# An antibody Fv against acylphosphatase

The starting design is an antibody Fv that sits across a helix and several strands of acylphosphatase. Every structure and outcome here is computed, and none is measured.

Target: MKKRLEAKVYGRVQVVMFRDFTQRNARKLGLTGFARNETDGTVWVVAEGEEEKLKLLLAKLNRGPMFARVEEVEIEWKEPSGKFRDFAIEYAN

Starting design: VH: QVQLVQSGAEVKKPGASVKVSCKAFGYIFTDQALHWVRQAPGQGLEWVGWILPRYGRTRYAQKFQGRVTMTRDTSISTAYMELSRLRSDDTAVYYCARAAGSSGKAFDSWGQGTMVTVSS VL: DIQMTQSPSSVSASVGDRVTIACQASQYISNFLNWYQQRPGKAPQLLIYKASTLQSGVPSRFSGSGSGTDFTLTINSLQPEDFATYYCQQSFIVPLTFGGGTKLEIK

Backbone model:
């Protein structure tokens, strides 16, 4: 069953290659969407795909890459947009 | 080694506020989140929220939103939890606890607890 | 919110016995499950994190297993100091939630 996961990742999660880590894991899981650093120090993640694969991504987000300190992952489940073709790193200007 | 030392017991009337302190020793206070967890007499454990001391960023359980304020003073490695508009069901032991970051966010060090009693 | 259900709520056992405590999450939590021991009048102490990893200084008679929603704490060859209350806790999503506890009493 296809779903959309929206996640806000709190902690020491910027400048630790978190978005790269997220992209690699999402692509391996066949998920589409993006990860973006936010001005409030969080990482915003939008992922779409099979619900079971999204749950595995959520476990990866909670773990984070080697130098991250993930304090909280705040999530929301939504209906998929179907508009993503890959998993990208986005930049907020 | 890591140690968290909390302020002493408090007795309050309904409608008052309480401020509990937690002084940290044995680690870099600004590097890890500090959580607050409470336990009513004879009951289980309930998460209240966390503070990340470097910048003072906080997140609170929805149940406490609007009544709890977590702050810190980095110069003395001390965190604070203030709970306002107290009710009898806020009677509990309040613990501060350090979360181990990327290793699964377990509480690997706990304060001794602060009993807060709310009675008319 | 993720509800954590522990069973049994209490158990009586003798020194030397093997005891198993179950913890079930209402939703998938991967291995983000921690176990704590609490003696009367004391703060909880971490025993196991990430479902199966022993905290430093915890005796090897403690072990944890499980993933997903079903988890188990096992204590082999109970010692007198093991009579306490045990809590599981999920650290997957907020609010962080605890099981109701299992009181282990000497028989």
């Amino acid at each position: 069953m296809k779903k959309r996961l929206e996640a806000k990742v709190y902690g020491r999660v910027q400048v630790v290659m978190f978005r790269d880590f997220t992209q690699r894991n999402a692509r391996k899981l066949g998920l589409t969407g993006f990860a973006r650093n936010e001005t409030d120090g969080t990482v915003w993640v939008v992922a779409e795909g099979e619900e079971e694969k999204l749950k595995l991504l959520l476990a990866k987000l909670n773990r984070g890459p080697m130098f991250a300190r993930v304090e909280e992952v705040e999530i929301e489940w939504k209906e998929p947009s179907g508009k993503f073709r890959d998993f990208a790193i986005e930049y907020a200007n | 080694q890591v140690q968290l030392v909390q302020s002493g017991a408090e007795v309050k009337k309904p409608g008052a506020s309480v401020k509990v302190s937690c002084k940290a020793f044995g680690y870099i206070f600004t590097d890890q989140a500090l959580h607050w967890v409470r336990q009513a007499p004879g009951q289980g454990l309930e998460w209240v929220g966390w503070i990340l001391p470097r910048y003072g960023r906080t997140r609170y359980a929805q149940k406490f939103q609007g009544r709890v304020t977590m702050t810190r003073d980095t110069s003395i490695s001390t965190a604070y939890m203030e709970l306002s508009r107290l009710r009898s069901d806020d009677t509990a032991v309040y613990y501060c606890a350090r979360a181990a970051g990327s290793s699964g966010k377990a509480f690997d060090s706990w304060g001794q607890g602060t009993m807060v009693t709310v009675s008319s | 919110d993720i509800q954590m259900t522990q069973s049994p709520s209490s158990v009586s056992a003798s020194v030397g016995d093997r005891v198993t405590i179950a913890c079930q999450a209402s939703q998938y939590i991967s291995n983000f499950l921690n176990w704590y021991q609490q003696r009367p009048g004391k703060a909880p102490q971490l025993l196991i994190y990430k479902a199966s990893t022993l905290q430093s200084g915890v005796p090897s008679r403690f072990s944890g297993s499980g993933s997903g929603t079903d988890f188990t704490l096992t204590i082999n060859s109970l010692q007198p100091e093991d009579f306490a209350t045990y809590y599981c806790q999920q650290s997957f999503i907020v609010p962080l939630t605890f099981g109701g506890g299992t009181k282990l009493e000497i028989k």

Numbering runs sequentially along each chain, and binder residues are marked heavy or light.

The light chain covers the helix: light Tyr28 rests on target Lys55, light Phe32 and Phe92 meet target Asn62, and light Asn31 hydrogen-bonds to target Arg63. The heavy chain faces an acidic surface. Heavy Trp50 lies against target Tyr10 and Glu72, heavy Arg57 pairs with target Asp40, and heavy Arg59 pairs with target Glu72 and Glu74. Heavy Lys105 reaches both helix and strand, at target Asn62 and Glu71.

Each mutant is built from the best design so far, the incumbent, and its swaps carry forward only if predicted binding improves.

## Light CDR1 and the helix

The first mutant has glycine in place of heavy Ser102 and serine in place of both light Asn31 and Phe32. It is predicted to be a much weaker binder than the start. Heavy Ser102 has no stable contact to lose, but both original light residues engage target Arg63. Serines are plausibly too short to replace them, though the mutant has no reliable pose to check.

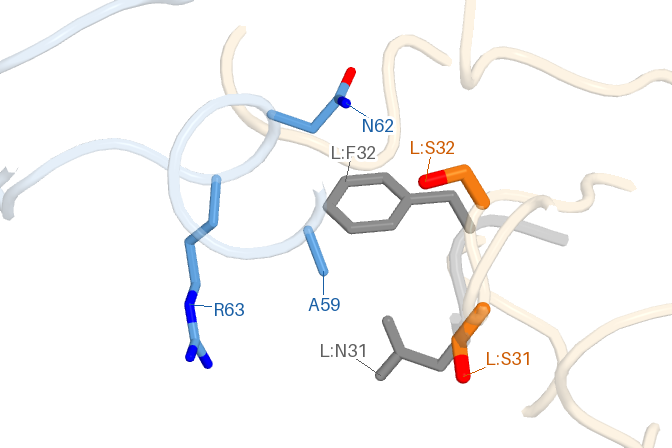
Serines in place of light Asn31 and Phe32 near target Asn62 and Arg63, with old side chains gray, new ones orange and target residues blue. Here and below, any dashes link polar atoms that lie close in one sampled model; the text goes by what most predictions agree on, which may be fewer bonds.

Here serine in place of heavy Ala33 and isoleucine in place of light Phe32 are examined. Predicted binding is diminished. The alanine only grazes target Glu71, whereas the phenylalanine lies against target Asn62 and Arg63. A branched side chain may cover them less well than a flat ring, but the mutant's placement is uncertain.

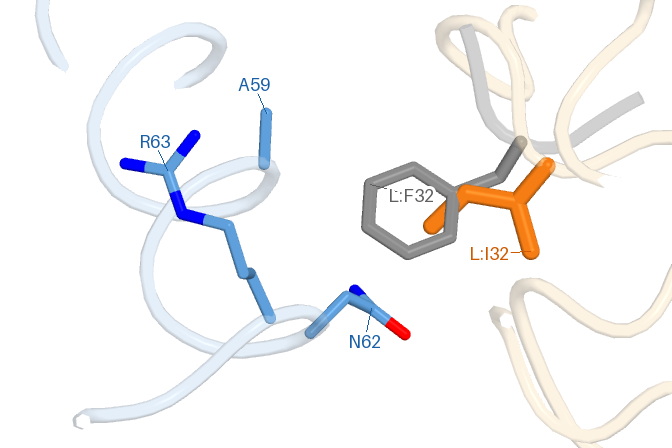
Isoleucine in place of light Phe32, with target Ala59, Asn62 and Arg63.

## The heavy loops and the acidic surface

Against the incumbent, tyrosine in place of heavy Arg57 is predicted to leave binding about unchanged. The ring contacts target Tyr10 and Asp40 but gives up arginine's salt bridge and hydrogen bond to the latter. Target Glu72 gains a hydrogen bond from heavy His35 while losing its polar links to heavy Trp50 and Arg59, so the changes may offset each other.

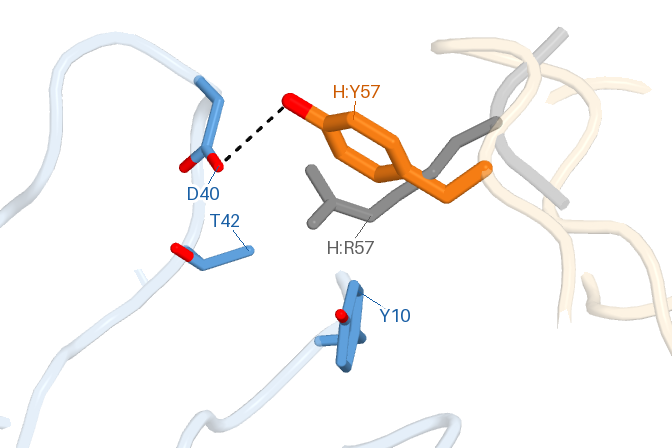
Tyrosine in place of heavy Arg57 near target Tyr10 and Asp40, with the old binder laid onto the new pose.

With methionine in place of heavy Gly101 and valine in place of light Phe32, the mutant is expected to bind worse than the incumbent. The glycine only skims target Arg69 and Val70, and where the methionine would sit is unresolved. Losing the light Phe32 ring is again a suspect, although no mutant isolates it.

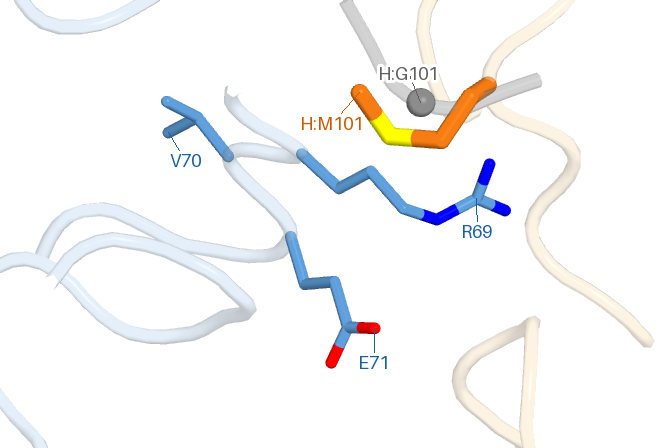
Methionine in place of heavy Gly101, with target Arg69, Val70 and Glu71.

The next mutant carries leucine in place of heavy Arg57, glutamate in place of light Tyr28 and arginine in place of light Val94. It is the weaker binder in the model. The original residues contact target Tyr10 and Asp40, Lys55, and Glu72, respectively. The new charges look complementary to target Lys55 and Glu72, yet no dependable pose emerges to show either pairing.

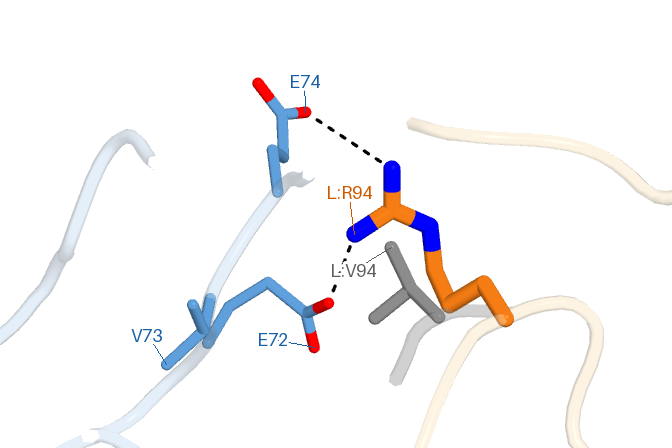
Arginine in place of light Val94, with target Glu72, Val73 and Glu74.

Here the swaps are histidine in place of heavy Arg57, tyrosine in place of heavy Arg59 and serine in place of light Ile93. Computed binding falls. They remove the charges paired with target Asp40, Glu72 and Glu74, along with the hydrophobic side chain on target Ile75. The combined loss may be too much, but the new contacts cannot be assigned.

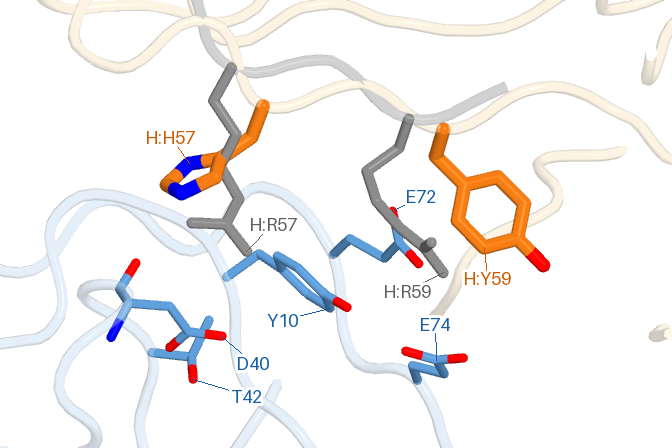
Histidine and tyrosine in place of heavy Arg57 and Arg59, laid onto the earlier pose near target Asp40, Glu72 and Glu74.

Arginine in place of heavy Trp50, isoleucine in place of heavy Gly101 and threonine in place of light Ser91 are predicted to leave binding much as it is. The arginine trades tryptophan's contact with target Tyr10 for salt bridges to target Glu72 and Glu74, while heavy Leu52 takes up the tyrosine. The isoleucine meets target Arg69 and Glu71, and the threonine, like serine, only brushes target Asn62. The added contacts bring no clear net gain.

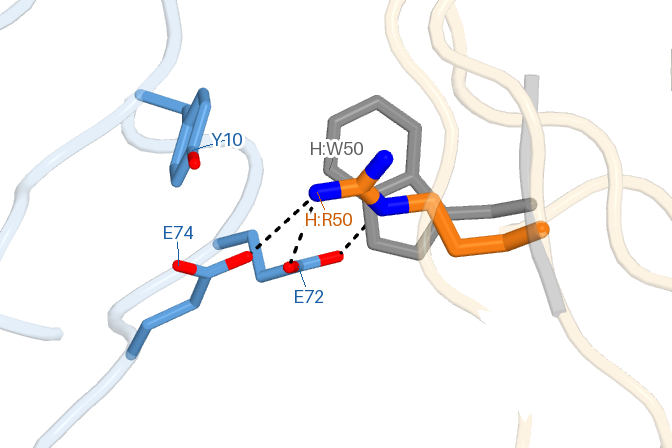
Arginine in place of heavy Trp50 near target Tyr10, Glu72 and Glu74, with the old binder laid onto the new pose.

## The two flanks of the site

Versus the incumbent, a mutant with tryptophan in place of light Ser30 is modelled to bind about equally well. Serine hardly reaches the helix, while tryptophan spreads over target Lys55, Leu56 and Ala59. However, light Phe92 loses its contact with target Ala59 and its backbone hydrogen bond to target Asn62, which may cancel the benefit.

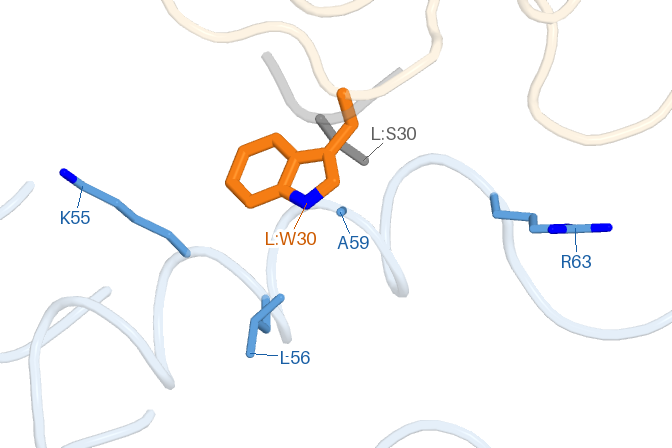
Tryptophan in place of light Ser30, with target Lys55, Leu56 and Ala59.

A mutant with serine in place of heavy Arg57 is built next. It is predicted to be neither clearly stronger nor weaker. Serine lets go of target Asp40 and scarcely meets target Tyr10, and the bonds around target Glu72 rearrange as they do with tyrosine. Both single swaps suggest that the salt bridge to target Asp40 is dispensable.

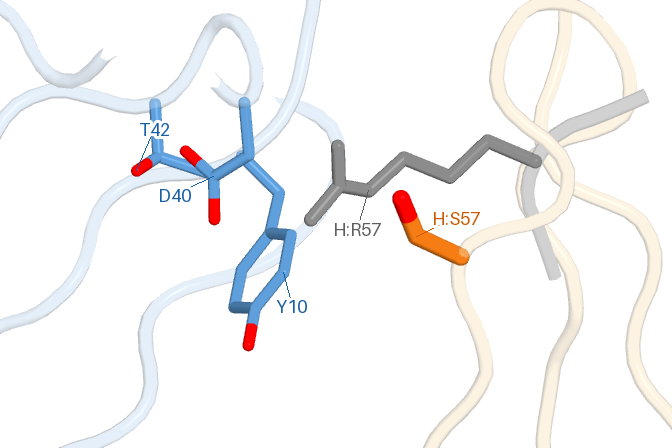
Serine in place of heavy Arg57, with target Tyr10, Asp40 and Thr42.

Here leucine in place of heavy Ala33, lysine in place of heavy Arg59 and valine in place of light Phe92 are examined. Predicted binding is essentially unaffected. The leucine reaches target Glu72, while the lysine keeps only the bridge to target Glu74. The valine holds target Asn62 but loses the ring's reach to target Leu58 and Ala59. New contacts from heavy Leu52, Tyr55 and Arg57 may compensate.

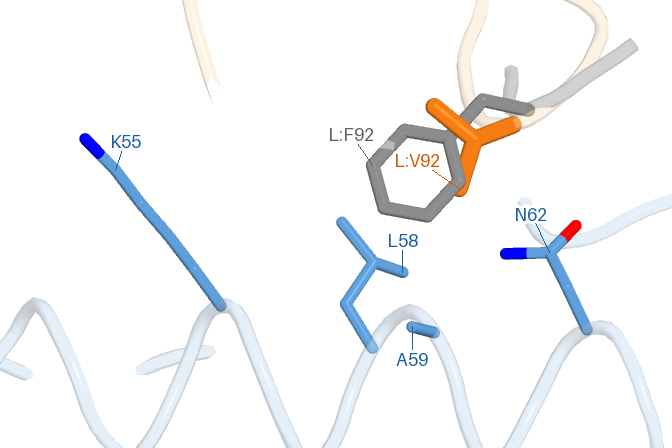
Valine in place of light Phe92, with target Leu58, Ala59 and Asn62.

Lysine in place of heavy Ala33 and phenylalanine in place of heavy Arg57 are predicted to make a far poorer binder than the incumbent, still the starting design. No trustworthy pose results. Because heavy position 57 accepts tyrosine and serine, suspicion falls on the lysine, which may be too long for alanine's space despite the nearby charge of target Glu71.

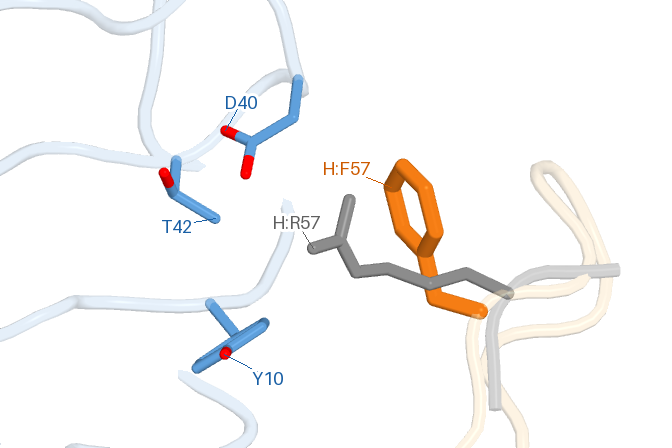
Phenylalanine in place of heavy Arg57, laid onto the earlier pose near target Tyr10 and Asp40.

## The CDR3 loops and their neighbours

With alanine in place of heavy Gly101, the mutant is expected to bind far better, and it becomes the incumbent. The added methyl group turns a glancing approach to target Arg69 into packing, and may also restrain the loop. Heavy Leu52 settles against target Tyr10 and Glu72. The gain comes despite heavy Asp31 nearing the like-charged target Glu71, and despite lost links from heavy Arg59, light Phe32 and the light Phe92 backbone to target Glu72, Arg63 and Asn62, respectively.

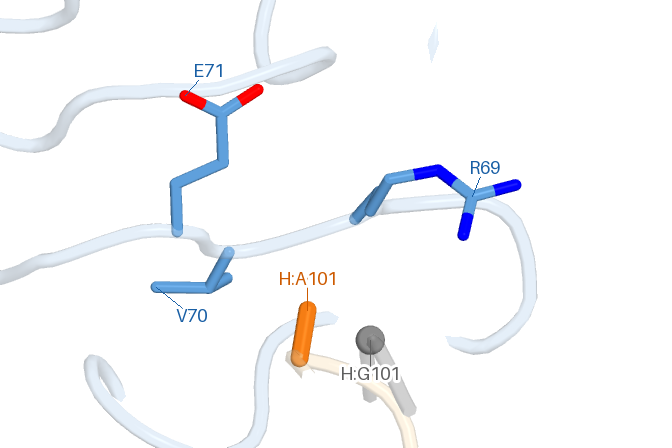
Alanine in place of heavy Gly101, with target Arg69, Val70 and Glu71.

From this incumbent comes a mutant with threonine in place of heavy Ile28 and asparagine in place of light Ser91. Its computed binding is about the same. Neither new residue holds the target, and the old ones offer only the serine's faint touch on target Asn62. Elsewhere, light Gln27 and Phe32 gain helix contacts while heavy Arg57 and Lys105 shed strand contacts.

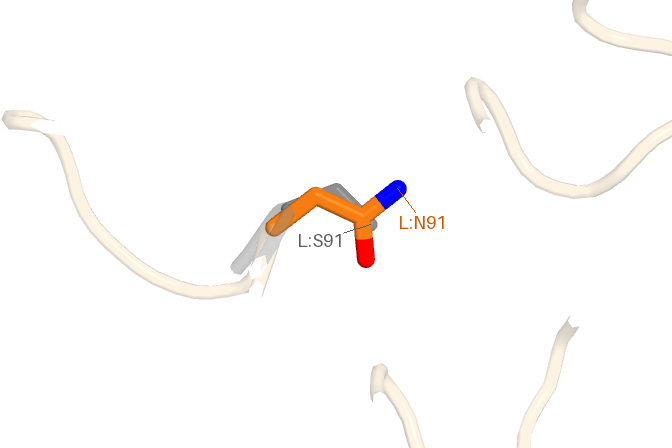
Asparagine in place of light Ser91, with no target residue close enough to draw.

Here asparagine in place of both heavy Ser102 and light Ser91 is combined with alanine in place of light Val94. Predicted binding is enhanced, and all three swaps carry forward. None of the new residues makes a lasting target contact. Light Phe32 regains target Arg63, but heavy Arg57 loses a hydrogen bond to target Tyr10 and heavy Lys105 loses packing against target Glu71 and Glu72. The contacts do not explain the gain.

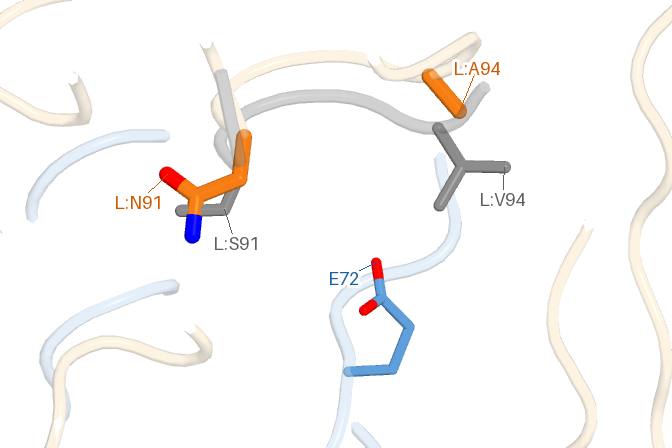
Asparagine in place of light Ser91 and alanine in place of light Val94, with target Glu72.

Against the incumbent, glycine in place of heavy Lys105 is predicted to leave a far poorer binder. The lysine hydrogen-bonds to target Asn62 and forms a salt bridge with target Glu72, and glycine does neither. Light Asn31 and Phe32 also lose target Arg63, suggesting that the lysine helps seat both chains.

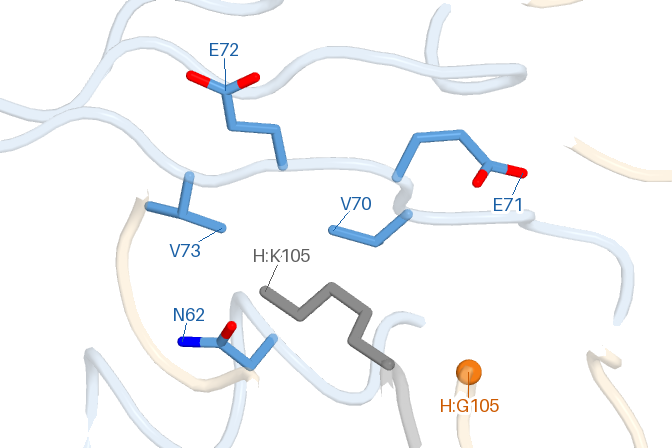
Glycine in place of heavy Lys105, with target Asn62, Glu71 and Glu72.

With aspartate in place of heavy Gln32 and asparagine in place of heavy Ala100, the mutant is modelled to bind better and replaces the incumbent. Where glutamine only grazes target Arg69, aspartate forms a salt bridge. The new asparagine just reaches the same arginine, and heavy Asn102 now hydrogen-bonds to it. Charge pairing is a plausible cause, though neither swap is tested alone.

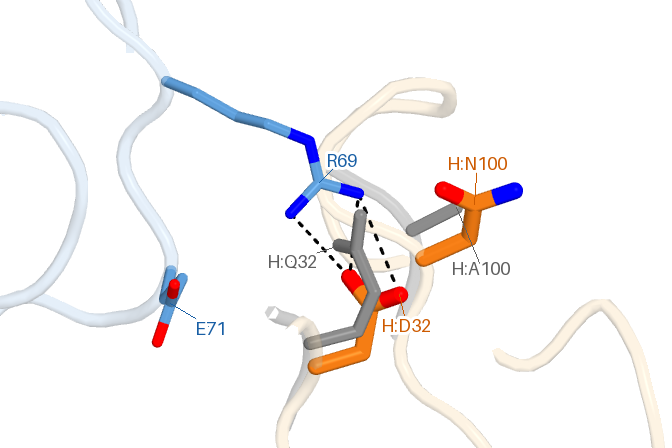
Aspartate in place of heavy Gln32 and asparagine in place of heavy Ala100, with target Arg69 and Glu71.

## The whole interface

This last incumbent is the best design overall and is predicted to bind far better than the start, with a confidently modelled interface. It carries heavy Asp32, Asn100, Ala101 and Asn102, and light Asn91 and Ala94.

Final design: VH: QVQLVQSGAEVKKPGASVKVSCKAFGYIFTDDALHWVRQAPGQGLEWVGWILPRYGRTRYAQKFQGRVTMTRDTSISTAYMELSRLRSDDTAVYYCARANANSGKAFDSWGQGTMVTVSS VL: DIQMTQSPSSVSASVGDRVTIACQASQYISNFLNWYQQRPGKAPQLLIYKASTLQSGVPSRFSGSGSGTDFTLTINSLQPEDFATYYCQQNFIAPLTFGGGTKLEIK

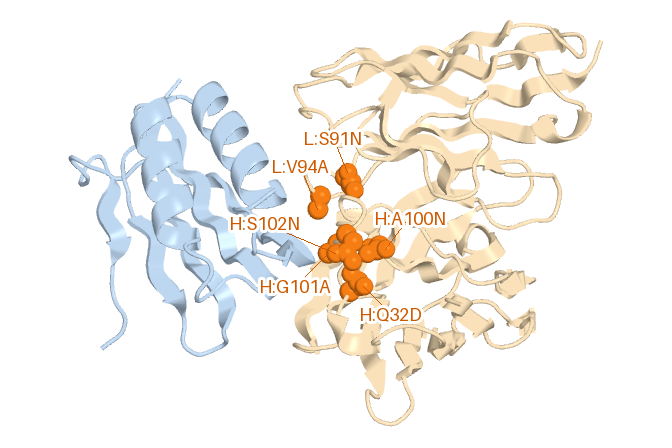
The final complex, with the target pale blue, the binder pale orange and side chains that differ from the start as orange spheres.

The predictions most clearly favor lysine at heavy 105, linking target Asn62 and Glu72, and alanine at heavy 101, against target Arg69. Larger residues at heavy 101, tried only alongside other swaps, bring no gain. Acidic and polar partners for target Arg69, such as heavy Asp32 and Asn102, also appear favored.

Around this core, the best model meets target Glu71 and Glu74 with heavy Arg54 and Arg57, target Tyr10 with heavy Leu52 and Tyr55, and the helix with aromatic rings at light 28, 32 and 92. Heavy 57 and light 30 tolerate change in the starting design. The predictions argue against removing heavy Lys105 and, less certainly, against losing the light Phe32 ring or placing lysine at heavy 33.